# Side-chain swaps in a minibinder against a Saprospiraceae peptidase M48 protein

The target is a peptidase M48 domain-containing protein from Saprospiraceae.

Target sequence: MRFYIGIILFLNGALSYGQEMSMLRQLDSLYYSSKLDSLERLYGTHKEIPHEYRLAVLVSLSFYPELIQTPITFKYRNISTSMNSRPQLLSMISLDPQKRKYVVRINKLHQNGFINLQKVPFNALVGLIGHELSHIVDYESKADIEIVLRALSYLNIRTKTIFEKSIDKKTIQHGLGWCLFDWSTYVLNQSGASMDYKAFKKRVYLEPIEIQEKILYYFLTASNAIPQDHH

Starting binder: MSEATKEAGKELEKLAYRLTKKKTVPQPEKYIAVAEELIAMQKASYKESGGEKSIGAVIYLLEKVLDAIKEVKAIQKAEDAAQ

A model of the two together, with the target as the first chain:
């Protein structure tokens, strides 16, 4: 306990390499709400965002400067998870260029063991969205054929587990570790999700304690890429 | 393996075929290595599962995509030799 607190305070106080560590325990939604127009101007380009999730999406995007120009559409769909993200197949099939577009699907289903995303706390929701944005970062590093190879490997849950845990690590590296911790804690301990869904989440994703350990690891070994103006 | 999963695999195979046929795969050696690494992971998983058929199907699909990439490499090599 004291060791981790001391390391966090040291890194924040040192302002290493002229960058501020933004691995805050909580993001202040009132602060970001007051900045909504600025966030839209800085991070909303080429994004289609439903009104209900605008603040959480823009705050999450602010941790992903590499996605500023990336076309992303957030839309509601009936899916088996809370969210997923994918390249739009039409933009790949046309073979029209190196300009991929992405869709993040937000589950419409709120009943019978599904999580109502409108009731999820702000930081947990930002963590979930960040996980999906990390998938898009991963897709951006890959040629189209690599994406197909990865998608085929996802049909085996054992390799899906390896890849999804690497996405969680990427989310932590972008500064959303505590948000991701809050999401995982919410799903496992606070949500009305079905027992099967909770078992799936425990198998495939980092559990809260694992996220905590990775937050410390990345502070100690960190990349100094810190998202701007986080509180 | 569910019918939805089998259909997803077929759609991904069709997409891989289109990608390899309609444009040159740049640096095919890189993607051969990526495919071989993923196949090795599946083969290890296959052994650990005691030969689960669903994992065998994944290996088959990955090997078909690998063969398509190797065909592109062979075509590129032949075209380069003709220059």
């Amino acid at each position: 306990m004291r060791f981790y607190i001391g390391i966090i305070l040291f890194l924040n106080g040192a302002l290493s390499y002229g960058q501020e560590m933004s691995m805050l325990r909580q993001l202040d939604s009132l602060y970001y709400s007051s900045k909504l127009d600025s966030l839209e101007r800085l991070y909303g380009t080429h994004k289609e965002i439903p009104h209900e999730y605008r603040l959480a999406v823009l705050v999450s995007l602010s941790f992903y400067p590499e996605l500023i120009q990336t076309p992303i559409t957030f839309k509601y769909r009936n899916i088996s998870t809370s969210m997923n993200s994918r390249p739009q197949l039409l933009s790949m099939i046309s073979l029209d260029p190196q300009k991929r577009k992405y869709v993040v699907r937000i589950n419409k289903l709120h009943q019978n063991g599904f999580i109502n995303l409108q009731k999820v706390p702000f930081n947990a929701l930002v963590g979930l969205i960040g996980h999906e944005l990390s998938h898009i970062v991963d897709y951006e590093s890959k040629a189209d054929i690599e994406i197909v190879l990865r998608a085929l490997s996802y049909l085996n849950i054992r390799t899906k587990t390896i890849f999804e845990k690497s996405i969680d690590k990427k989310t932590i590296q972008h500064g959303l570790g505590w948000c991701l911790f809050d999401w995982s804690t919410y799903v496992l301990n606070q949500s009305g999700a079905s027992m099967d869904y909770k078992a799936f989440k425990k198998r495939v994703y980092l559990e809260p304690i694992e996220i905590q350990e990775k937050i410390l690891y990345y502070f100690l070994t960190a990349s100094n890429a810190i998202p701007q103006d986080h509180h | 393996m569910s019918e939805a999963t089998k259909e997803a695999g077929k759609e991904l195979e069709k997409l891989a075929y289109r990608l390899t046929k309609k444009k040159t795969v740049p640096q095919p050696e890189k993607y051969i290595a990526v495919a071989e690494e993923l196949i090795a992971m599946q083969k290890a998983s296959y052994k650990e599962s005691g030969g689960e058929k669903s994992i065998g199907a994944v290996i088959y699909l990955l090997e078909k995509v690998l063969d398509a990439i190797k065909e592109v490499k062979a075509i590129q090599k032949a075209e380069d030799a003709a220059q």

Every structure and binding effect described here is computed, and none has been measured.

## L38V

What happens when L38, in the binder's second helix, becomes valine?

Result: By the model, the candidate is far less likely to bind. L38 rests against the target's L149 and F163, whereas with V38 no reliable complex is predicted. Valine is shorter and less suited to a helix, so lost reach or a less stable helix could be responsible. The starting binder remains the working design.

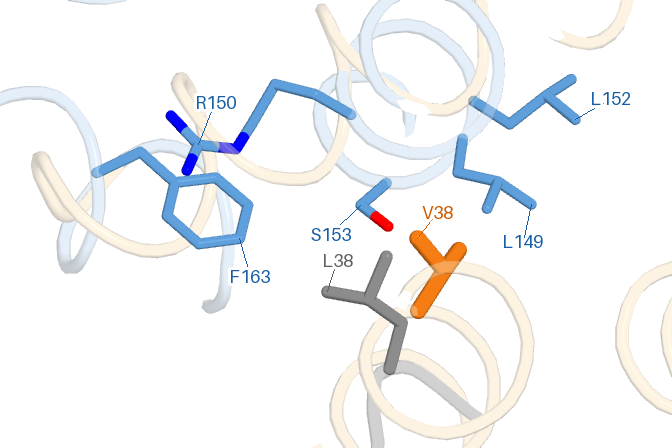
L38V overlaid on the earlier pose, with the old side chain in gray, the new one in orange, and target residues L149, R150, L152, S153 and F163 in blue. These views use one predicted model apiece and draw its polar contacts as dashes; the description keeps to bonds found in a majority of the models.

## K22I and L38F

How does the binder fare with K22I in a loop and L38F in helix 2?

Result: Predicted binding becomes much less likely, and both swaps are dropped. K22 only grazed the target's L95, while L38 sat against its L149 and F163. The model cannot place the candidate with confidence. A rigid ring at 38 may crowd that patch, although K22I could contribute too.

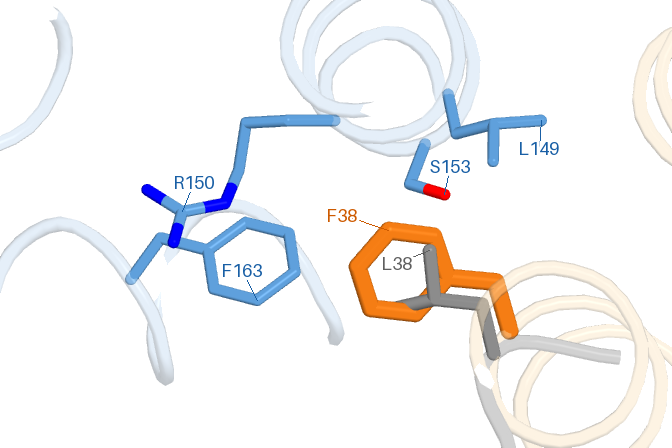
L38F beside target residues L149, R150, S153 and F163.

## L19A and Q42Y

What follows from pairing L19A in the binder's first helix with Q42Y in its second?

Result: This candidate is far less likely to bind, according to the model, and has no dependable pose. L19 covered the target's L95, D144 and I145, and Q42 hydrogen-bonded to its N156 and T159. Alanine removes nonpolar surface, and tyrosine probably cannot reproduce the amide's bonding geometry. Either could explain the loss.

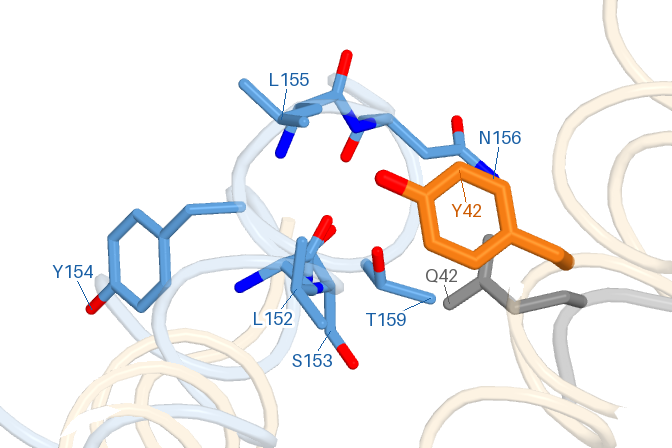
Q42Y overlaid on the earlier pose, near target residues L152 through N156 and T159.

## A16M and R18A

What is the effect of A16M and R18A, both in the binder's first helix?

Result: The model finds binding less likely, so the working design stands. A16 brushed the target's I145 and V148, and R18 its I93 and L95. Neither replacement keeps a steady contact. Binder L12 also loses target A151, and binder L19 loses target D144, suggesting that the helix sits differently.

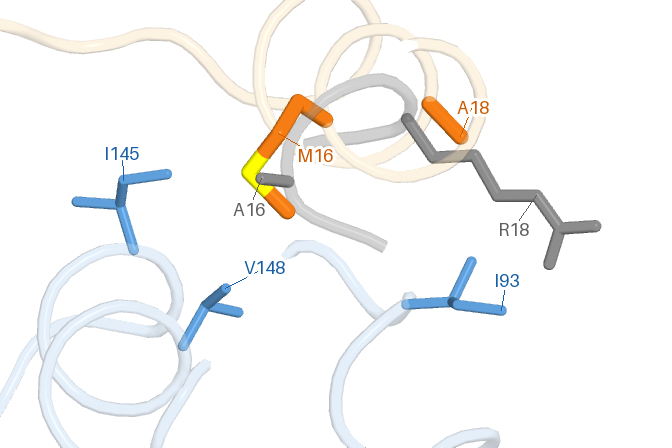
A16M and R18A with target residues I93, I145 and V148.

## K22F

Suppose the binder's loop residue K22 becomes phenylalanine. What does the model predict?

Result: The candidate is more likely to bind, by the model, and becomes the working design. Like the lysine, F22 only skims the target's L95, and binder M41 loses its contact with target I162. An uncharged ring may suit the neighborhood of a leucine, but the contacts do not explain the gain.

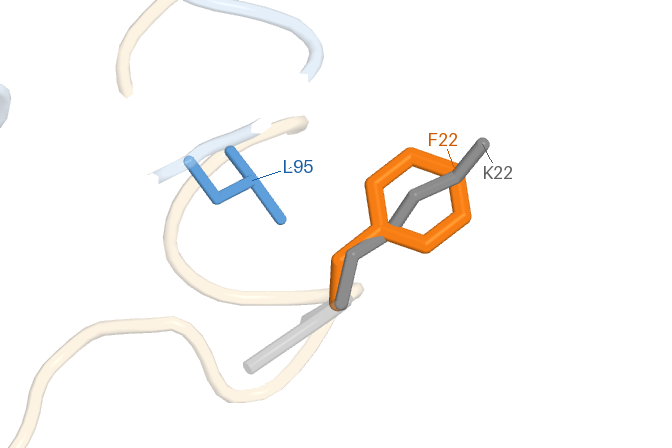
K22F next to target residue L95.

## V65G

How does glycine do in place of V65, in the binder's third helix?

Result: The modelled chance of binding falls steeply, and V65 stays. In the working design it presses on the target's L149, and with glycine no convincing complex emerges. Removing the side chain probably leaves a gap in the nonpolar contact surface, and glycine's flexibility may loosen the helix as well.

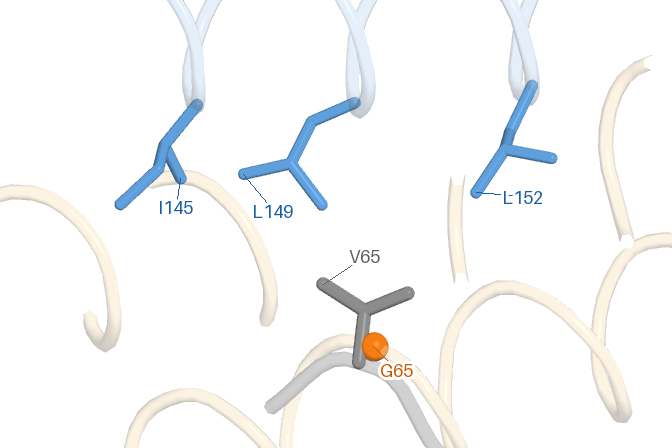
V65G facing target residues I145, L149 and L152.

## R18Q and F22L

What comes of R18Q in the binder's first helix together with F22L in the following loop?

Result: Binding is predicted to be less likely, and neither swap is kept. Position 18 has no lasting target contact either way, while L22 lightly touches the target's L95 and I145. Elsewhere, binder T5, L19 and T24 lose target L155, D144 and L95 respectively, as binder L12 gains L155 and L19 gains V148. A preference for the ring at 22 would fit, but is not isolated here.

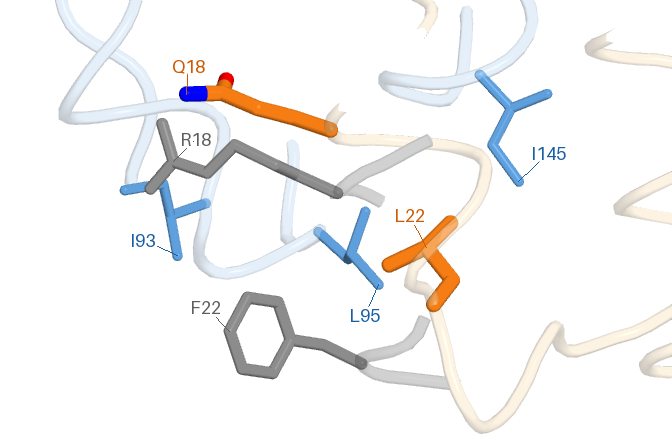
F22L and R18Q with target residues I93, L95 and I145.

## T5R and V58I

How does the binder respond to T5R in helix 1 and V58I in helix 3?

Result: It is much less likely to bind, by the model, so the pair is discarded. Both positions still meet the target's L155, and I58 also reaches its N156. Binder L12 picks up target L155, binder L19 trades target D144 for V148, and binder T24 leaves target L95. Larger side chains may shift the fit, though the contacts do not account for so large a drop.

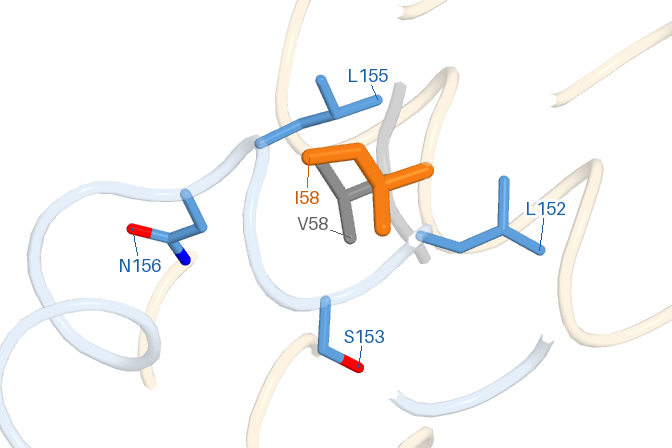
V58I among target residues L152, S153, L155 and N156.

## Q42S and E48T

What if the binder's second helix takes both Q42S and E48T?

Result: The model rates binding far less likely and settles on no trustworthy pose. Q42 formed hydrogen bonds with the target's N156 and T159, whereas E48 only just reached its R158. Serine may be too short to make glutamine's bonds, and E48T removes a negative charge near an arginine. Both original residues stay.

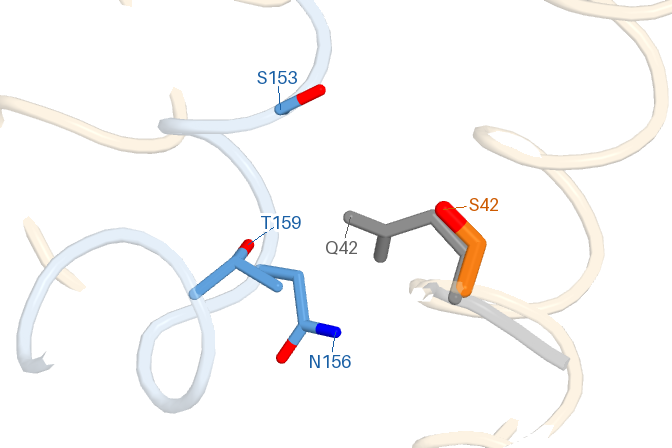
Q42S overlaid on the earlier pose, with target residues S153, N156 and T159.

## L62A

What does L62A, in the binder's third helix, do on its own?

Result: It leaves the binder far less likely to bind, by the model, and is rejected. L62 spans the target's L149 and L152, and the alanine candidate cannot be placed reliably. Since alanine suits helices well, lost hydrophobic packing is the likelier cause.

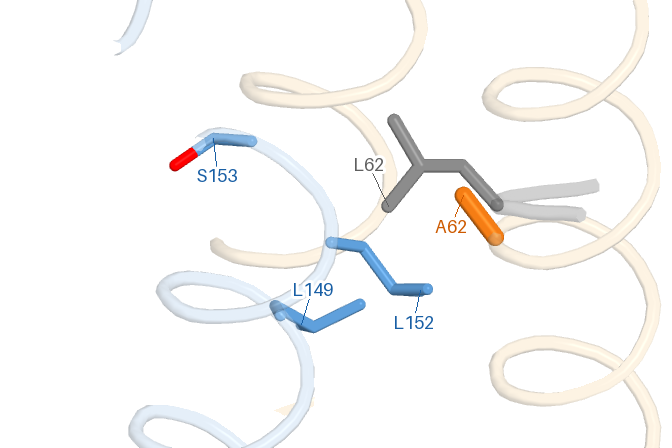
L62A opposite target residues L149, L152 and S153.

## L61I and I69M

How do L61I and I69M, both in the binder's third helix, affect the prediction?

Result: The computed likelihood of binding drops sharply, and the working design is unchanged. L61 lay against the target's L152 and I69 against its I145, but the candidate has no well-defined pose. Both replacements are hydrophobic and similar in size to the originals, so shape seems to matter at one or both positions.

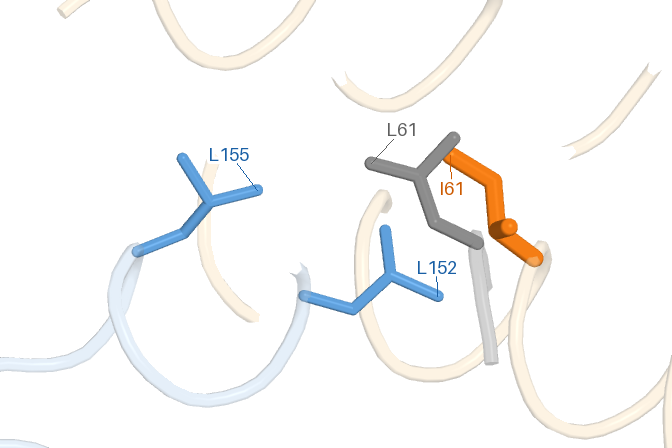
L61I beside target residues L152 and L155.

## A68V and A74K

What happens with A68V and A74K in the binder's third helix?

Result: The model judges this candidate more likely to bind, and both swaps join K22F in the working design. Neither position touches the target steadily, before or after. Binder T20 and V65 gain contact with target I145, while binder T5, L12 and L15 lose target L155, A151 and V148 respectively. The benefit looks indirect, perhaps through how the helices settle, and cannot be assigned to either swap.

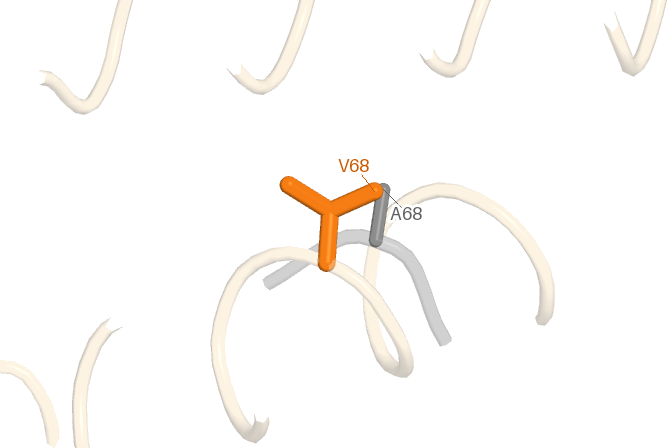
A68V, with no target residue near enough to be drawn.

## P28L and K30Y

What do P28L and K30Y, early in the binder's second helix, do together?

Result: Binding becomes far more likely, by the model, and this is the new working design. K30 hardly reached the target's E146, whereas Y30 hydrogen-bonds to it. Position 28 has no steady target contact in either form, and binder V65 loses target I145. Replacing proline may stabilize the helix, and the new bond may help, but this candidate cannot separate the two.

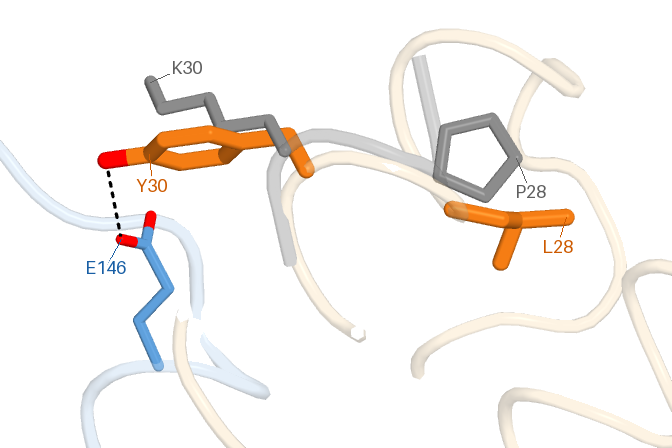
K30Y and P28L with target residue E146.

## L38K and Q42I

How does a candidate with L38K and Q42I in helix 2 compare?

Result: It is less likely to bind in the model and is set aside. K38 keeps the target's L149 but exchanges F163 for S153. I42 lies against the target's S153, N156 and T159, with a side chain that cannot hydrogen-bond. Binder V34 gains target L149, but binder Y30 loses its bond to E146 and binder I55 leaves N156. Covering polar groups without bonding to them may be part of the cost.

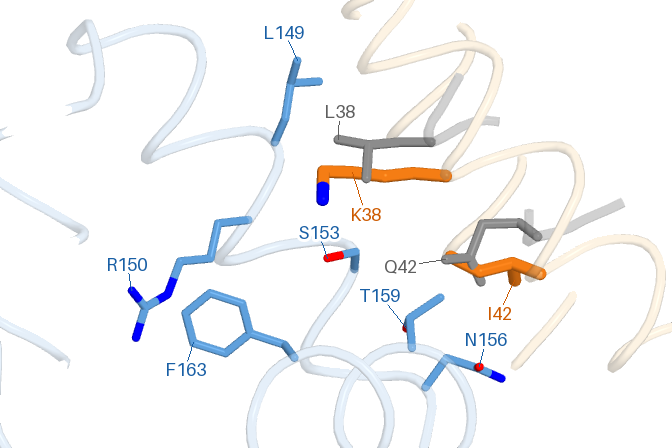
L38K and Q42I with target residues L149, R150, S153, N156, T159 and F163.

## Q42L and V58T

What is predicted for Q42L in the binder's second helix plus V58T in its third?

Result: The model makes binding less likely, so neither is carried forward. L42 touches the target's N156 and T159 without glutamine's hydrogen bonds, and T58 still meets its L155. Binder S45 and I55 lose target N156, and binder Y30 loses its bond to E146. New packing by binder L15 on target V148 and binder V34 on target L149 apparently does not compensate.

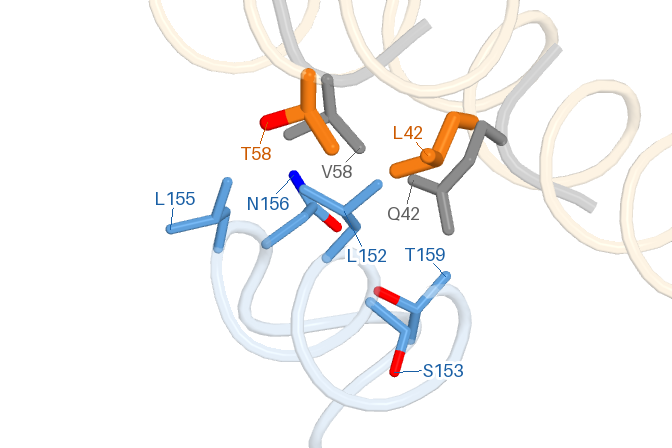
Q42L and V58T near target residues L152, S153, L155, N156 and T159.

## Y30K and L38D

What happens when the binder's second helix carries Y30K and L38D?

Result: The candidate is about as likely to bind, by the model, and the working design stays. K30 forms a salt bridge with the target's E146, while D38 only grazes its L149, R150 and S153. Binder V34 now meets target L149, and binder Q42 adds a hydrogen bond to target S153. These gains may offset the missing leucine, and the swaps already adopted may have made position 38 more forgiving.

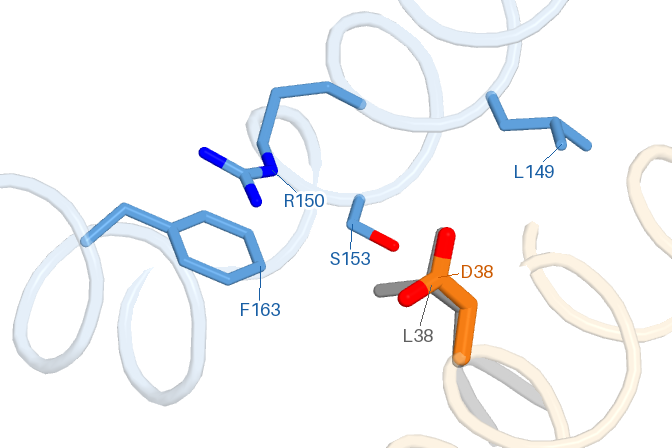
L38D beside target residues L149, R150, S153 and F163.

## Y30K

What does Y30K alone do in the binder's second helix?

Result: The predicted chance of binding is essentially unchanged, and Y30 is retained. A salt bridge to the target's E146 replaces the hydrogen bond, and binder V65 regains target I145. Either side chain seems an adequate partner for the glutamate. Because this undoes K30Y while keeping L28, it points to P28L as the main source of that pair's large gain.

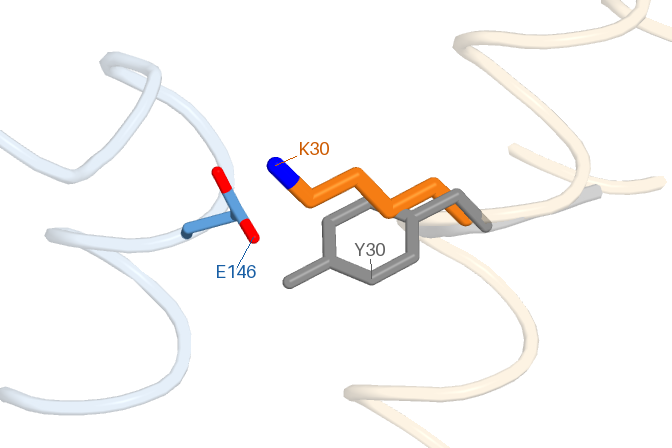
Y30K next to target residue E146.

## L19R and Y31F

How does the binder fare with L19R in helix 1 and Y31F in helix 2?

Result: By the model, binding is about as likely as before, and the working design is kept. L19 lay on the target's D144 and I145. R19 gives up I145, reaches target L95 and forms a salt bridge with D144. F31 keeps the tyrosine's contacts with target A143, I145 and E146, suggesting that the hydroxyl is dispensable. Binder L15 and V65 also gain target V148 and I145 respectively.

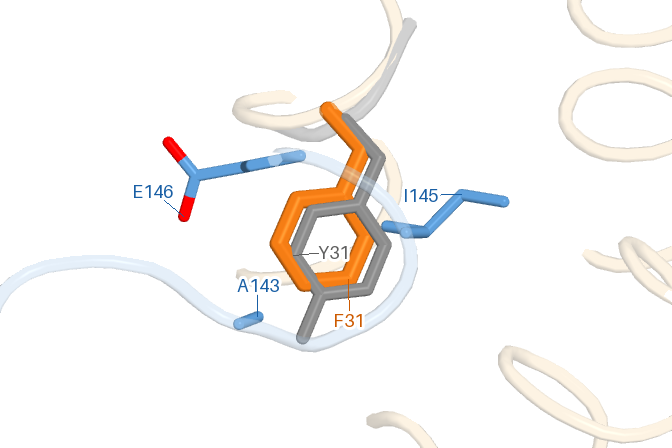
Y31F against target residues A143, I145 and E146.

## What the target wants from a binder

The best design carries K22F, P28L, K30Y, A68V and A74K. The model is confident in its interface and finds it far more likely to bind than the starting binder.

Final binder: MSEATKEAGKELEKLAYRLTKFKTVPQLEYYIAVAEELIAMQKASYKESGGEKSIGAVIYLLEKVLDVIKEVKKIQKAEDAAQ

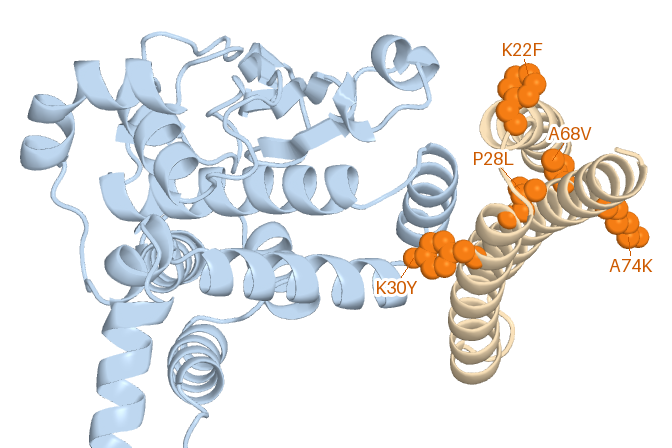
The whole final complex, with the target in pale blue, the binder in pale orange and the side chains that differ from the start as orange spheres.

The predictions favor a closely fitted hydrophobic face against the target's I145, L149, L152 and L155, supplied largely by binder V58, L61, L62, V65 and I69. Single swaps support L62 and V65 most directly: avoid stripping those side chains. Even conservative swaps on this face fared poorly, though they were tested only in pairs.

Around that face, the predictions favor polar partners. Binder Q42 and S45 hydrogen-bond to target N156, Q42 also bonds to T159, and binder E48 pairs with target R158. Every candidate that replaced Q42 lost ground, always alongside another swap. Tyrosine or lysine at binder position 30 suits target E146, and arginine at 19 was tolerated together with phenylalanine at 31.

Binder position 38 appears to depend on context. Leucine is the safest choice and valine was very costly, yet aspartate was tolerated in a later working design.

The predicted gains came from the edge of the interface or beyond it. They favor phenylalanine at binder position 22, V68 together with K74, and leucine in place of proline at 28.